# Fitting a minibinder to a PqqD family protein

A protein surface that mixes charged and greasy side chains poses a double problem: a partner must cover the nonpolar groups without stranding the charges beside them. This site, on a PqqD family protein from a Nitrososphaerota archaeon, spreads such a mixture across strands, loops and helices. An 89-residue minibinder approaches it with two helices and the loop between them.

Target sequence: MSVGADYQLSAASSKVALSSRHVKVREEKRGTVIFDTLNEKVYTINETGASILKLLLSGNTLDGTARILAQDYNSDEAAVRSDVIQFVDELAARSLVDKVPAT

Starting binder: MDEELLEEIEEAFEENGGANKSAAEFIDEFISEEADEVIEAAQAEQESRSKSRGAKANGIQVIETEEARQFRIATHLYDYLKERELLNQ

A model of the two together, with the target as the first chain:
């Protein structure tokens, strides 16, 4: 029952969008602040998380984001993909983003 | 409204010339300054945590400092003013 949804959400072609207009993202030189105005929660994310989020909100898929970052850091793409998926899941669990099919 | 935050807003408005800048632009820049303070506070806490344990690989963390409170208030003020069309310049 969850298998079909999990396949779509874990598919390399998924993209990400902010869950609503009530989620505010401010990218600053030294970091990124996310404010959930409905739950009154303020978050920061580190430079790695900010890089992931920036690429995703620019329209890259999870797979594309992992590929870009792995290439830039000269790192194992499968490991980076796992980190990207986990980060997105953490954001989604907090209702900050939704996974969106690319098609 | 927090007296300290209100004083900061009034001072910033006067220094940046309210007549020379739209209300939307002024408040947005103020919120960006508050966001920087939140990040600075988070970095100080992260530095303390690295001396003990708890550093996170991807680094999402909830910030409940005074700076975060001021940031939340300024953001709500902006939304309130925008909803009342007081930022249309």
């Amino acid at each position: 029952m969850s298998v079909g949804a999990d396949y779509q959400l874990s598919a390399a072609s998924s993209k990400v969008a902010l869950s609503s207009r009530h989620v505010k993202v401010r990218e600053e030189k030294r970091g990124t602040v996310i404010f959930d105005t409905l739950n009154e929660k303020v978050y920061t994310i580190n430079e790695t998380g900010a890089s992931i989020l920036k690429l995703l909100l620019s329209g890259n898929t999870l797979d594309g984001t992992a590929r870009i970052l792995a290439q830039d850091y000269n790192s194992d793409e499968a490991a980076v993909r796992s980190d990207v998926i986990q980060f997105v899941d953490e954001l989604a669990a907090r209702s900050l983003v939704d996974k969106v099919p690319a098609t | 409204m927090d007296e300290e935050l209100l004083e900061e807003i009034e001072e910033a408005f006067e220094e940046n010339g309210g007549a020379n800048k739209s209300a939307a632009e002024f408040i947005d820049e103020f919120i960006s300054e508050e966001a920087d303070e939140v990040i600075e506070a988070a970095q100080a806490e992260q530095e303390s945590r690295s001396k003990s344990r708890g550093a996170k690989a991807n680094g999402i963390q909830v910030i409940e400092t005074e700076e975060a409170r001021q940031f939340r208030i300024a953001t709500h003020l902006y939304d309130y003013l925008k909803e009342r069309e007081l930022l249309n310049q």

All structures and outcomes here are a prediction model's reading of the interface, not laboratory measurements. Each round makes a change to the incumbent, the best design so far, which is replaced only if the variant does better.

## 1. E40Q

The E40Q variant is predicted to bind about as well as the incumbent. In helix 2, the binder's Glu40 forms a salt bridge with the target's Arg30, whereas neutral glutamine only grazes it. The ion pair seems dispensable.

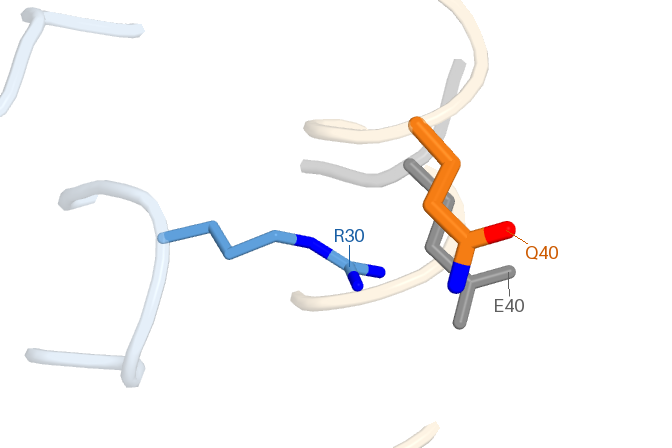
E40Q near the target's Arg30, with the old side chain gray, the new one orange and target residues blue. These views use one predicted model apiece and draw its polar contacts as dashes; the text follows the consensus of the predictions, so the two can differ.

## 2. V38Q

Variant V38Q behaves as a weaker binder in the model. Val38, in helix 2, rests against the target's Val33, and with glutamine the binder cannot be placed reliably. A longer, polar side chain probably suits this nonpolar spot poorly.

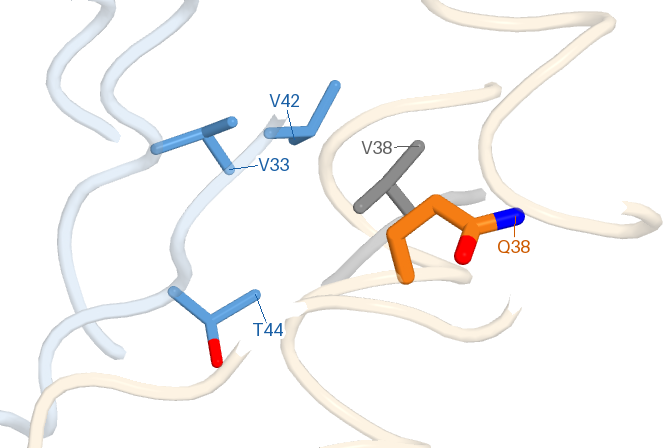
V38Q with the target's Val33, Val42 and Thr44.

## 3. R72M

In the presence of R72M, predicted binding is diminished. From helix 3, Arg72 lies along the target's Phe35 and Val42 and pairs with the target's Glu40. The variant's placement is uncertain, plausibly because methionine mimics arginine's hydrocarbon stem but lacks its charge.

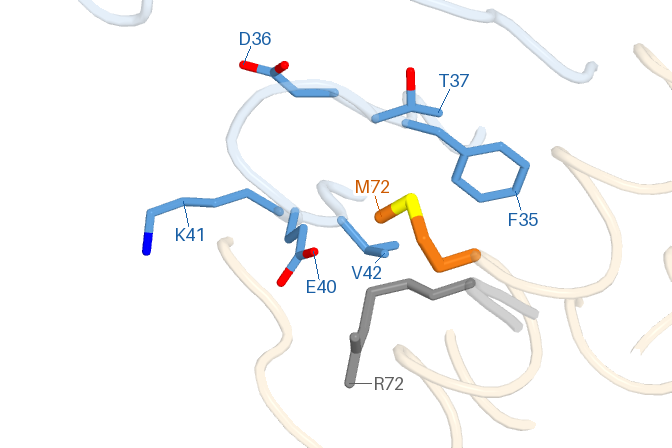
R72M with the target's Phe35, Glu40, Val42 and neighbors.

## 4. H76T

With H76T, the binder is expected to hold the target less well. His76, in helix 3, touches the target's Phe35 and Thr37 and hydrogen-bonds to its Glu40. No dependable arrangement emerges for threonine, which may be too short to do both jobs.

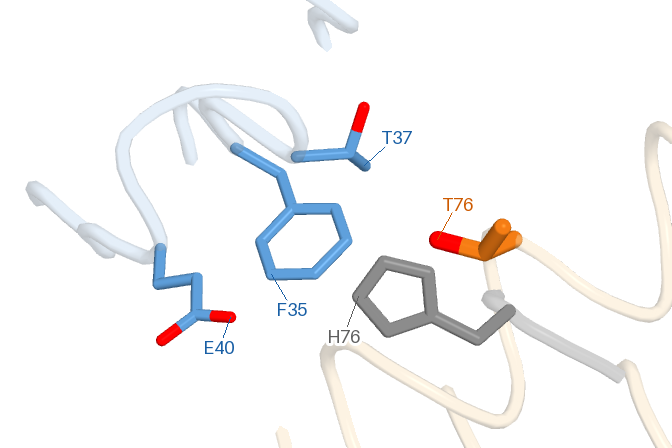
H76T with the target's Phe35, Thr37 and Glu40.

## 5. D79E

Variant D79E is modelled as the incumbent's equal. Asp79, in helix 3, forms a salt bridge with the target's Lys24. Glutamate preserves it and adds some side-chain contact, so the flexible lysine apparently accommodates either acid.

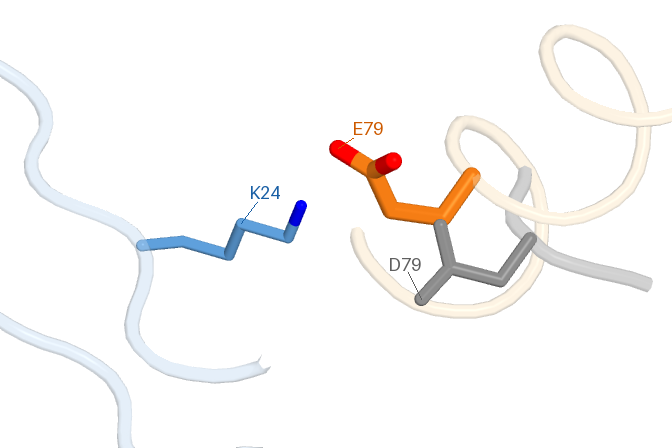
D79E beside the target's Lys24.

## 6. Q43N

Under Q43N, computed binding appears unaffected. Gln43, in helix 2, hydrogen-bonds to the backbone of the target's Arg30, while the shorter asparagine makes no lasting contact. As in round 1, a polar link to Arg30 seems to count for little.

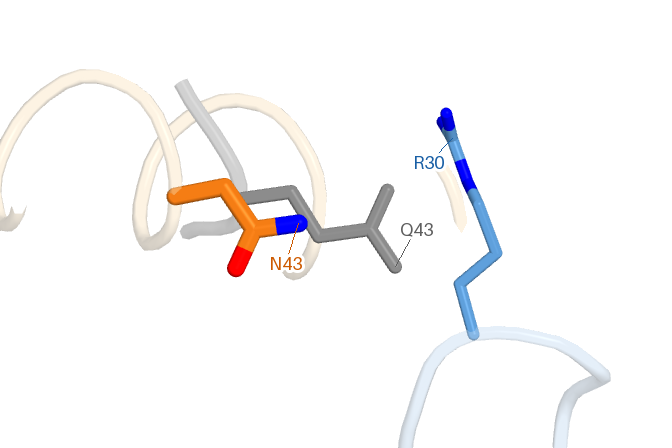
Q43N beside the target's Arg30.

## 7. F71M

The F71M variant is predicted to bind worse. Phe71, in helix 3, covers the target's Arg26, Val33, Phe35 and Val42. Methionine leaves the complex poorly defined, suggesting that this patch needs the breadth and rigidity of a ring as well as hydrophobicity.

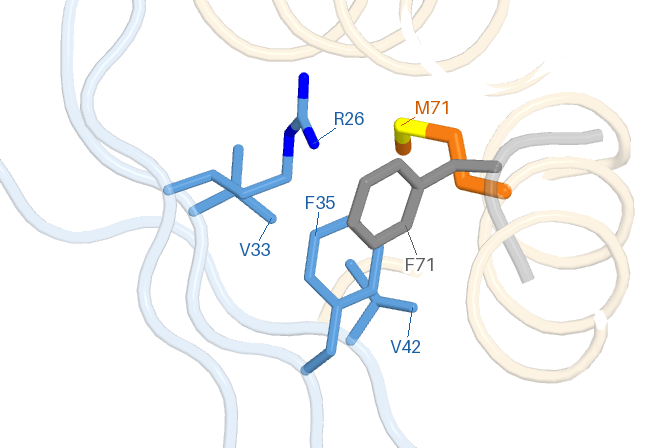
F71M with the target's Arg26, Val33, Phe35 and Val42.

## 8. N58D

Variant N58D performs much like the incumbent in the model. In the loop, Asn58 touches the target's Phe87 and makes a backbone hydrogen bond to its Asn46. Aspartate gives up both and brings a negative charge near the target's Glu90. The binder's Ile60 gains contact with that glutamate, which may partly compensate.

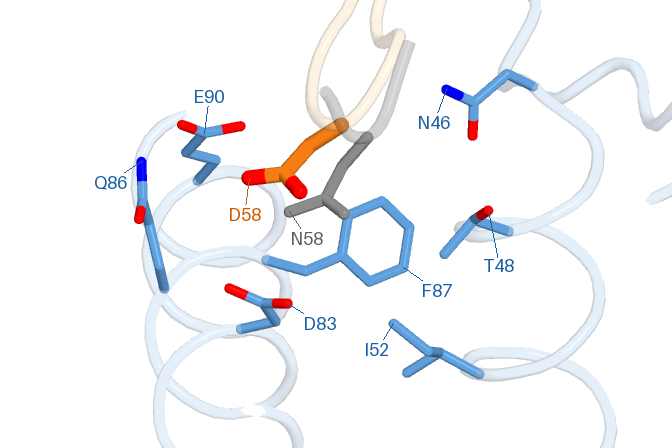
N58D with the target's Asn46, Phe87, Glu90 and neighbors.

## 9. D36R

In the presence of D36R, predicted binding falls. The binder's Asp36, in helix 2, sits against the target's Glu28, so reversing its charge could in principle turn repulsion into attraction. Yet the variant finds no convincing position on the target, and the contacts do not explain why.

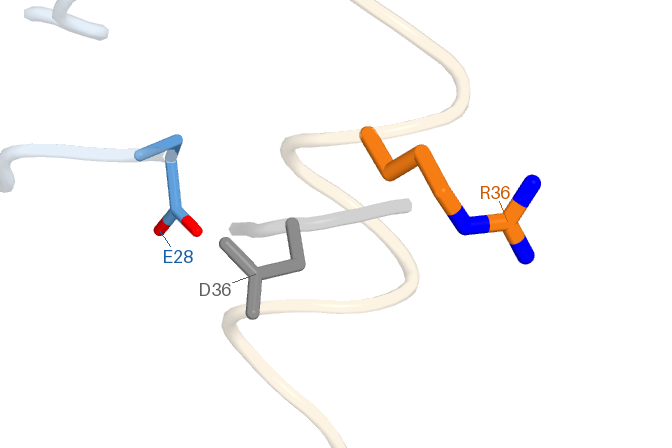
D36R beside the target's Glu28.

## 10. V38T

With V38T, binding is expected to weaken. Threonine has nearly valine's shape but offers a hydroxyl in place of a methyl near the target's Val33, and the binding mode becomes uncertain. Together with V38Q, this points to polarity, more than size, as the problem.

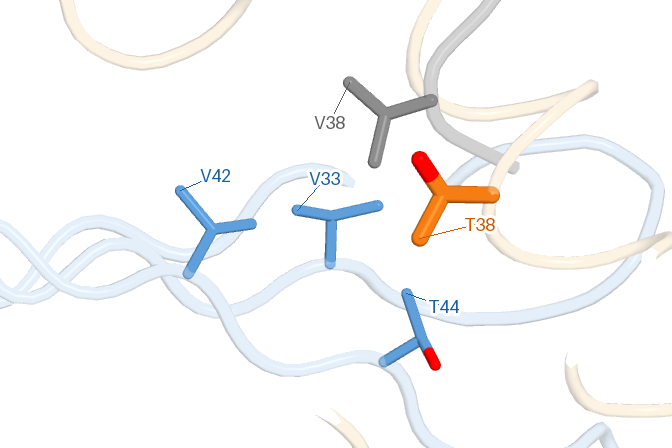
V38T with the target's Val33, Val42 and Thr44.

## 11. I39N

Variant I39N is modelled as a severely compromised binder. Ile39, in helix 2, nestles among the target's Glu28, Arg30, Gly31 and Val33. With asparagine, no credible complex is found. Even charged residues have nonpolar stems, and a small amide probably covers them, and the valine, poorly.

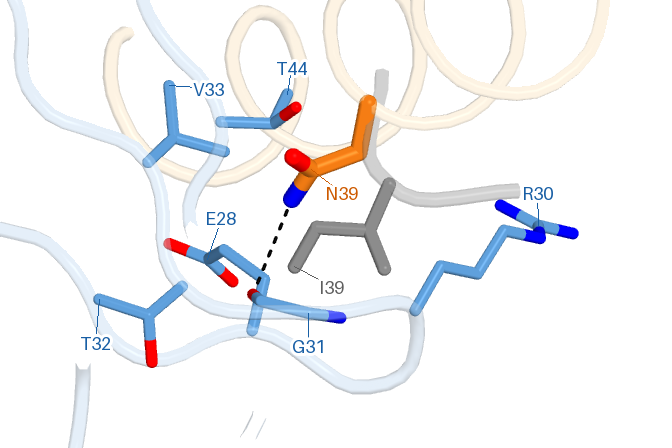
I39N with the target's Glu28, Arg30, Gly31, Val33 and neighbors.

## 12. I60M

In the presence of I60M, predicted binding is enhanced. The loop's Ile60 contacts the target's Tyr43, Ile45 and Arg94. Methionine keeps these and also reaches Leu91, so its longer, unbranched chain likely fills the hydrophobic recess better.

Elsewhere, the binder's Lys56 gains a salt bridge to the target's Glu90, and its Asn58 pairs backbone to backbone with the target's Asn46, while its Glu40 eases away from Arg30. I60M is carried forward, giving a new incumbent.

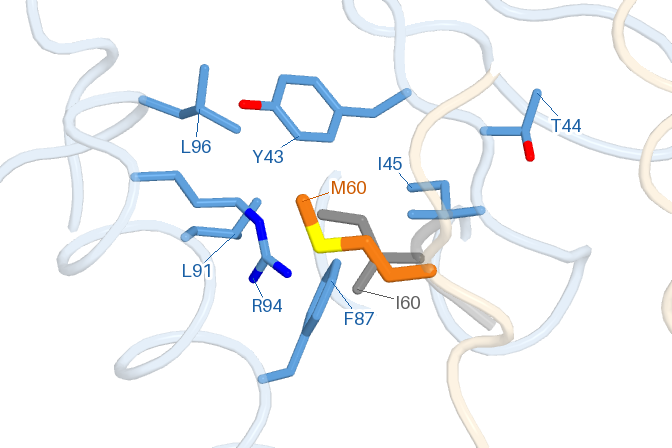
I60M with the target's Tyr43, Ile45, Leu91, Arg94 and neighbors.

## 13. E14S

The E14S variant is predicted to bind worse. Glu14, in helix 1, has no persistent contact with the target, yet serine leaves the binder's placement in doubt. Contacts cannot account for this, though serine's low helix propensity might unsettle the fold.

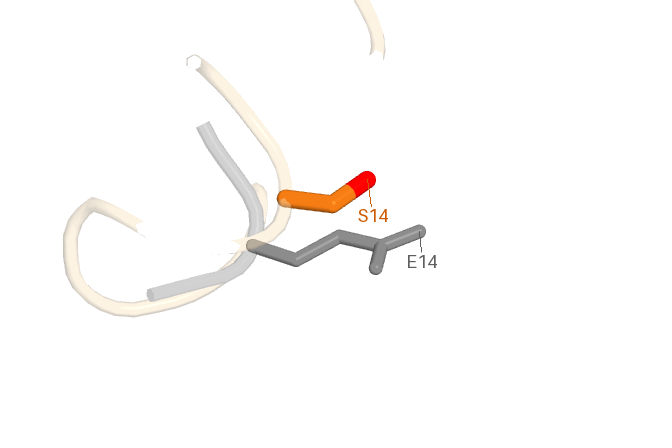
E14S, with no target residue near enough to be drawn.

## 14. R72F

Variant R72F behaves as a far poorer binder in the model, and no trustworthy complex results. Like methionine, phenylalanine cannot replace arginine's salt bridge to the target's Glu40. Its rigid bulk may also crowd the target's Phe35 and Val42, which would explain the larger loss.

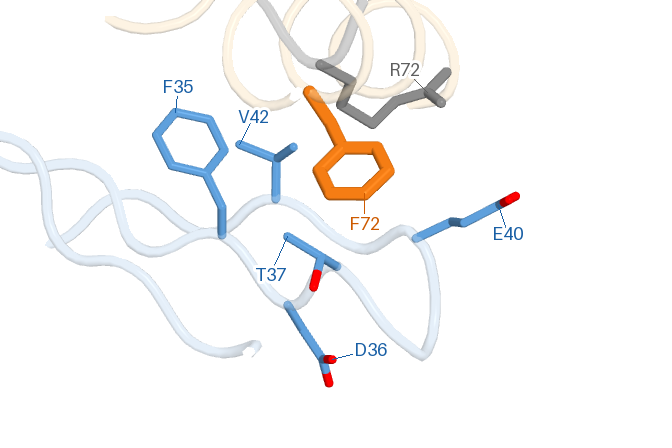
R72F with the target's Phe35, Glu40, Val42 and neighbors.

## 15. T75V

Under T75V, computed binding improves. In helix 3, threonine and valine both lean on the target's Phe35. The partner is unchanged, but a methyl replaces a hydroxyl, which presumably suits the aromatic ring and mirrors V38T in reverse. T75V joins I60M in the incumbent.

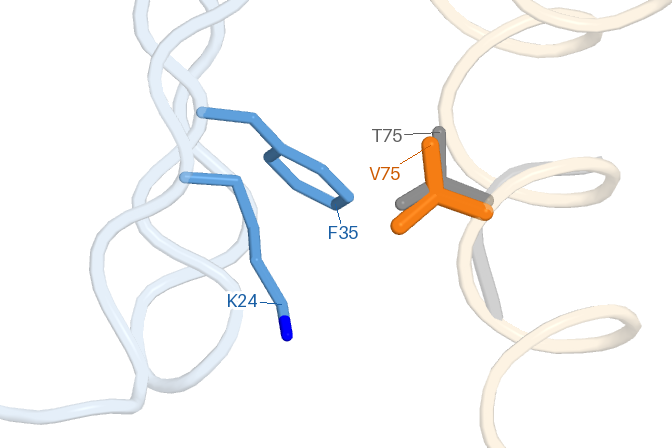
T75V with the target's Lys24 and Phe35.

## 16. A42G

With A42G, the binder is expected to hold the target better. Ala42, in helix 2, abuts the target's Thr44, which glycine scarcely brushes. Meanwhile the binder's Gln46 gains contact with the target's Asn46, and its Ala57 with the target's Asp83. Removing the methyl may let the helix and loop settle closer, despite glycine's usual cost in a helix. The incumbent takes up A42G.

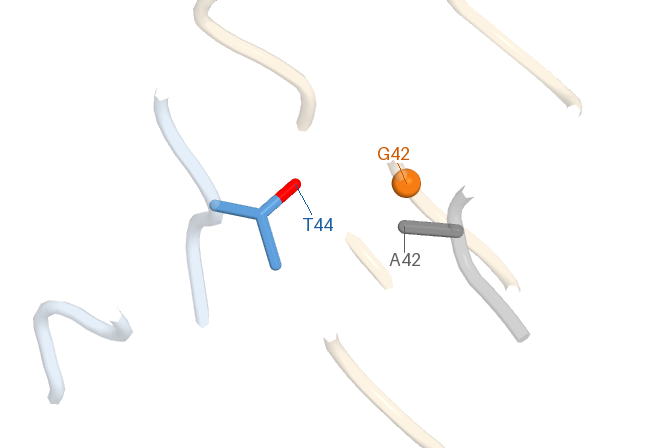
A42G beside the target's Thr44.

## 17. N58H

Variant N58H is modelled as equivalent to the incumbent. By now the binder's Asn58 pairs with the backbone of the target's Asn46, touches Phe87 and hydrogen-bonds to Glu90. Histidine reproduces all of this and is not retained. Taken with N58D, the result suggests a position tolerant of different polar side chains.

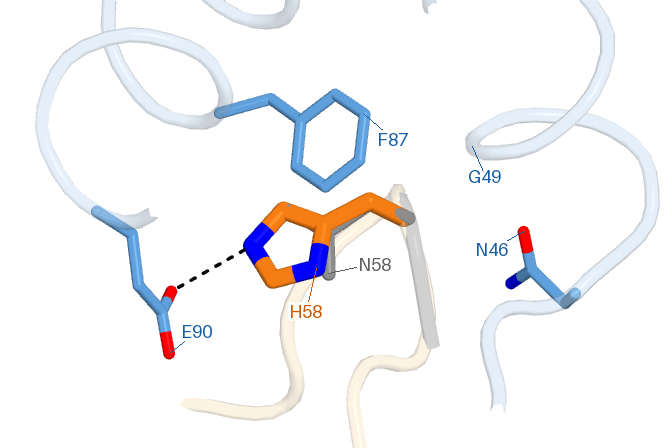
N58H with the target's Asn46, Gly49, Phe87 and Glu90.

## What the target asks of a binder

The best design is A42G/I60M/T75V, predicted to bind far better than the starting design, with a confidently modelled interface.

Final binder: MDEELLEEIEEAFEENGGANKSAAEFIDEFISEEADEVIEAGQAEQESRSKSRGAKANGMQVIETEEARQFRIAVHLYDYLKERELLNQ

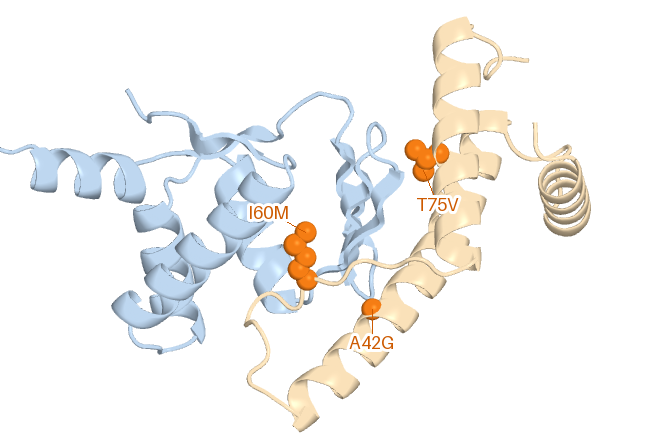
The whole final complex, with the target pale blue, the binder pale orange and the side chains that differ from the start as orange spheres.

The predictions favor nonpolar cover for the target's strands: isoleucine at binder position 39 near Val33, an aromatic ring at 71 over Val33 and Phe35, and valine at 75 against Phe35. Valine is also preferred at 38, although its direct contact has faded in the final model. In the loop, methionine at 60 reaches the target's Leu91, while the backbones of binder residues 58, 61 and 63 pair with the target's Asn46, Thr44 and Val42. Glycine is favored over alanine at 42.

Among polar contacts, the predictions favor keeping Arg72 and His76, which combine packing with bonds to the target's Glu40. Binder positions 40, 43, 58 and 79 tolerate the polar replacements tried. The changes to avoid are polar groups at 38 or 39, hydrophobic substitutes for Arg72, and loss of the rings at 71 or 76. Arginine at 36 and serine at 14 are also disfavored, for reasons the contacts leave open.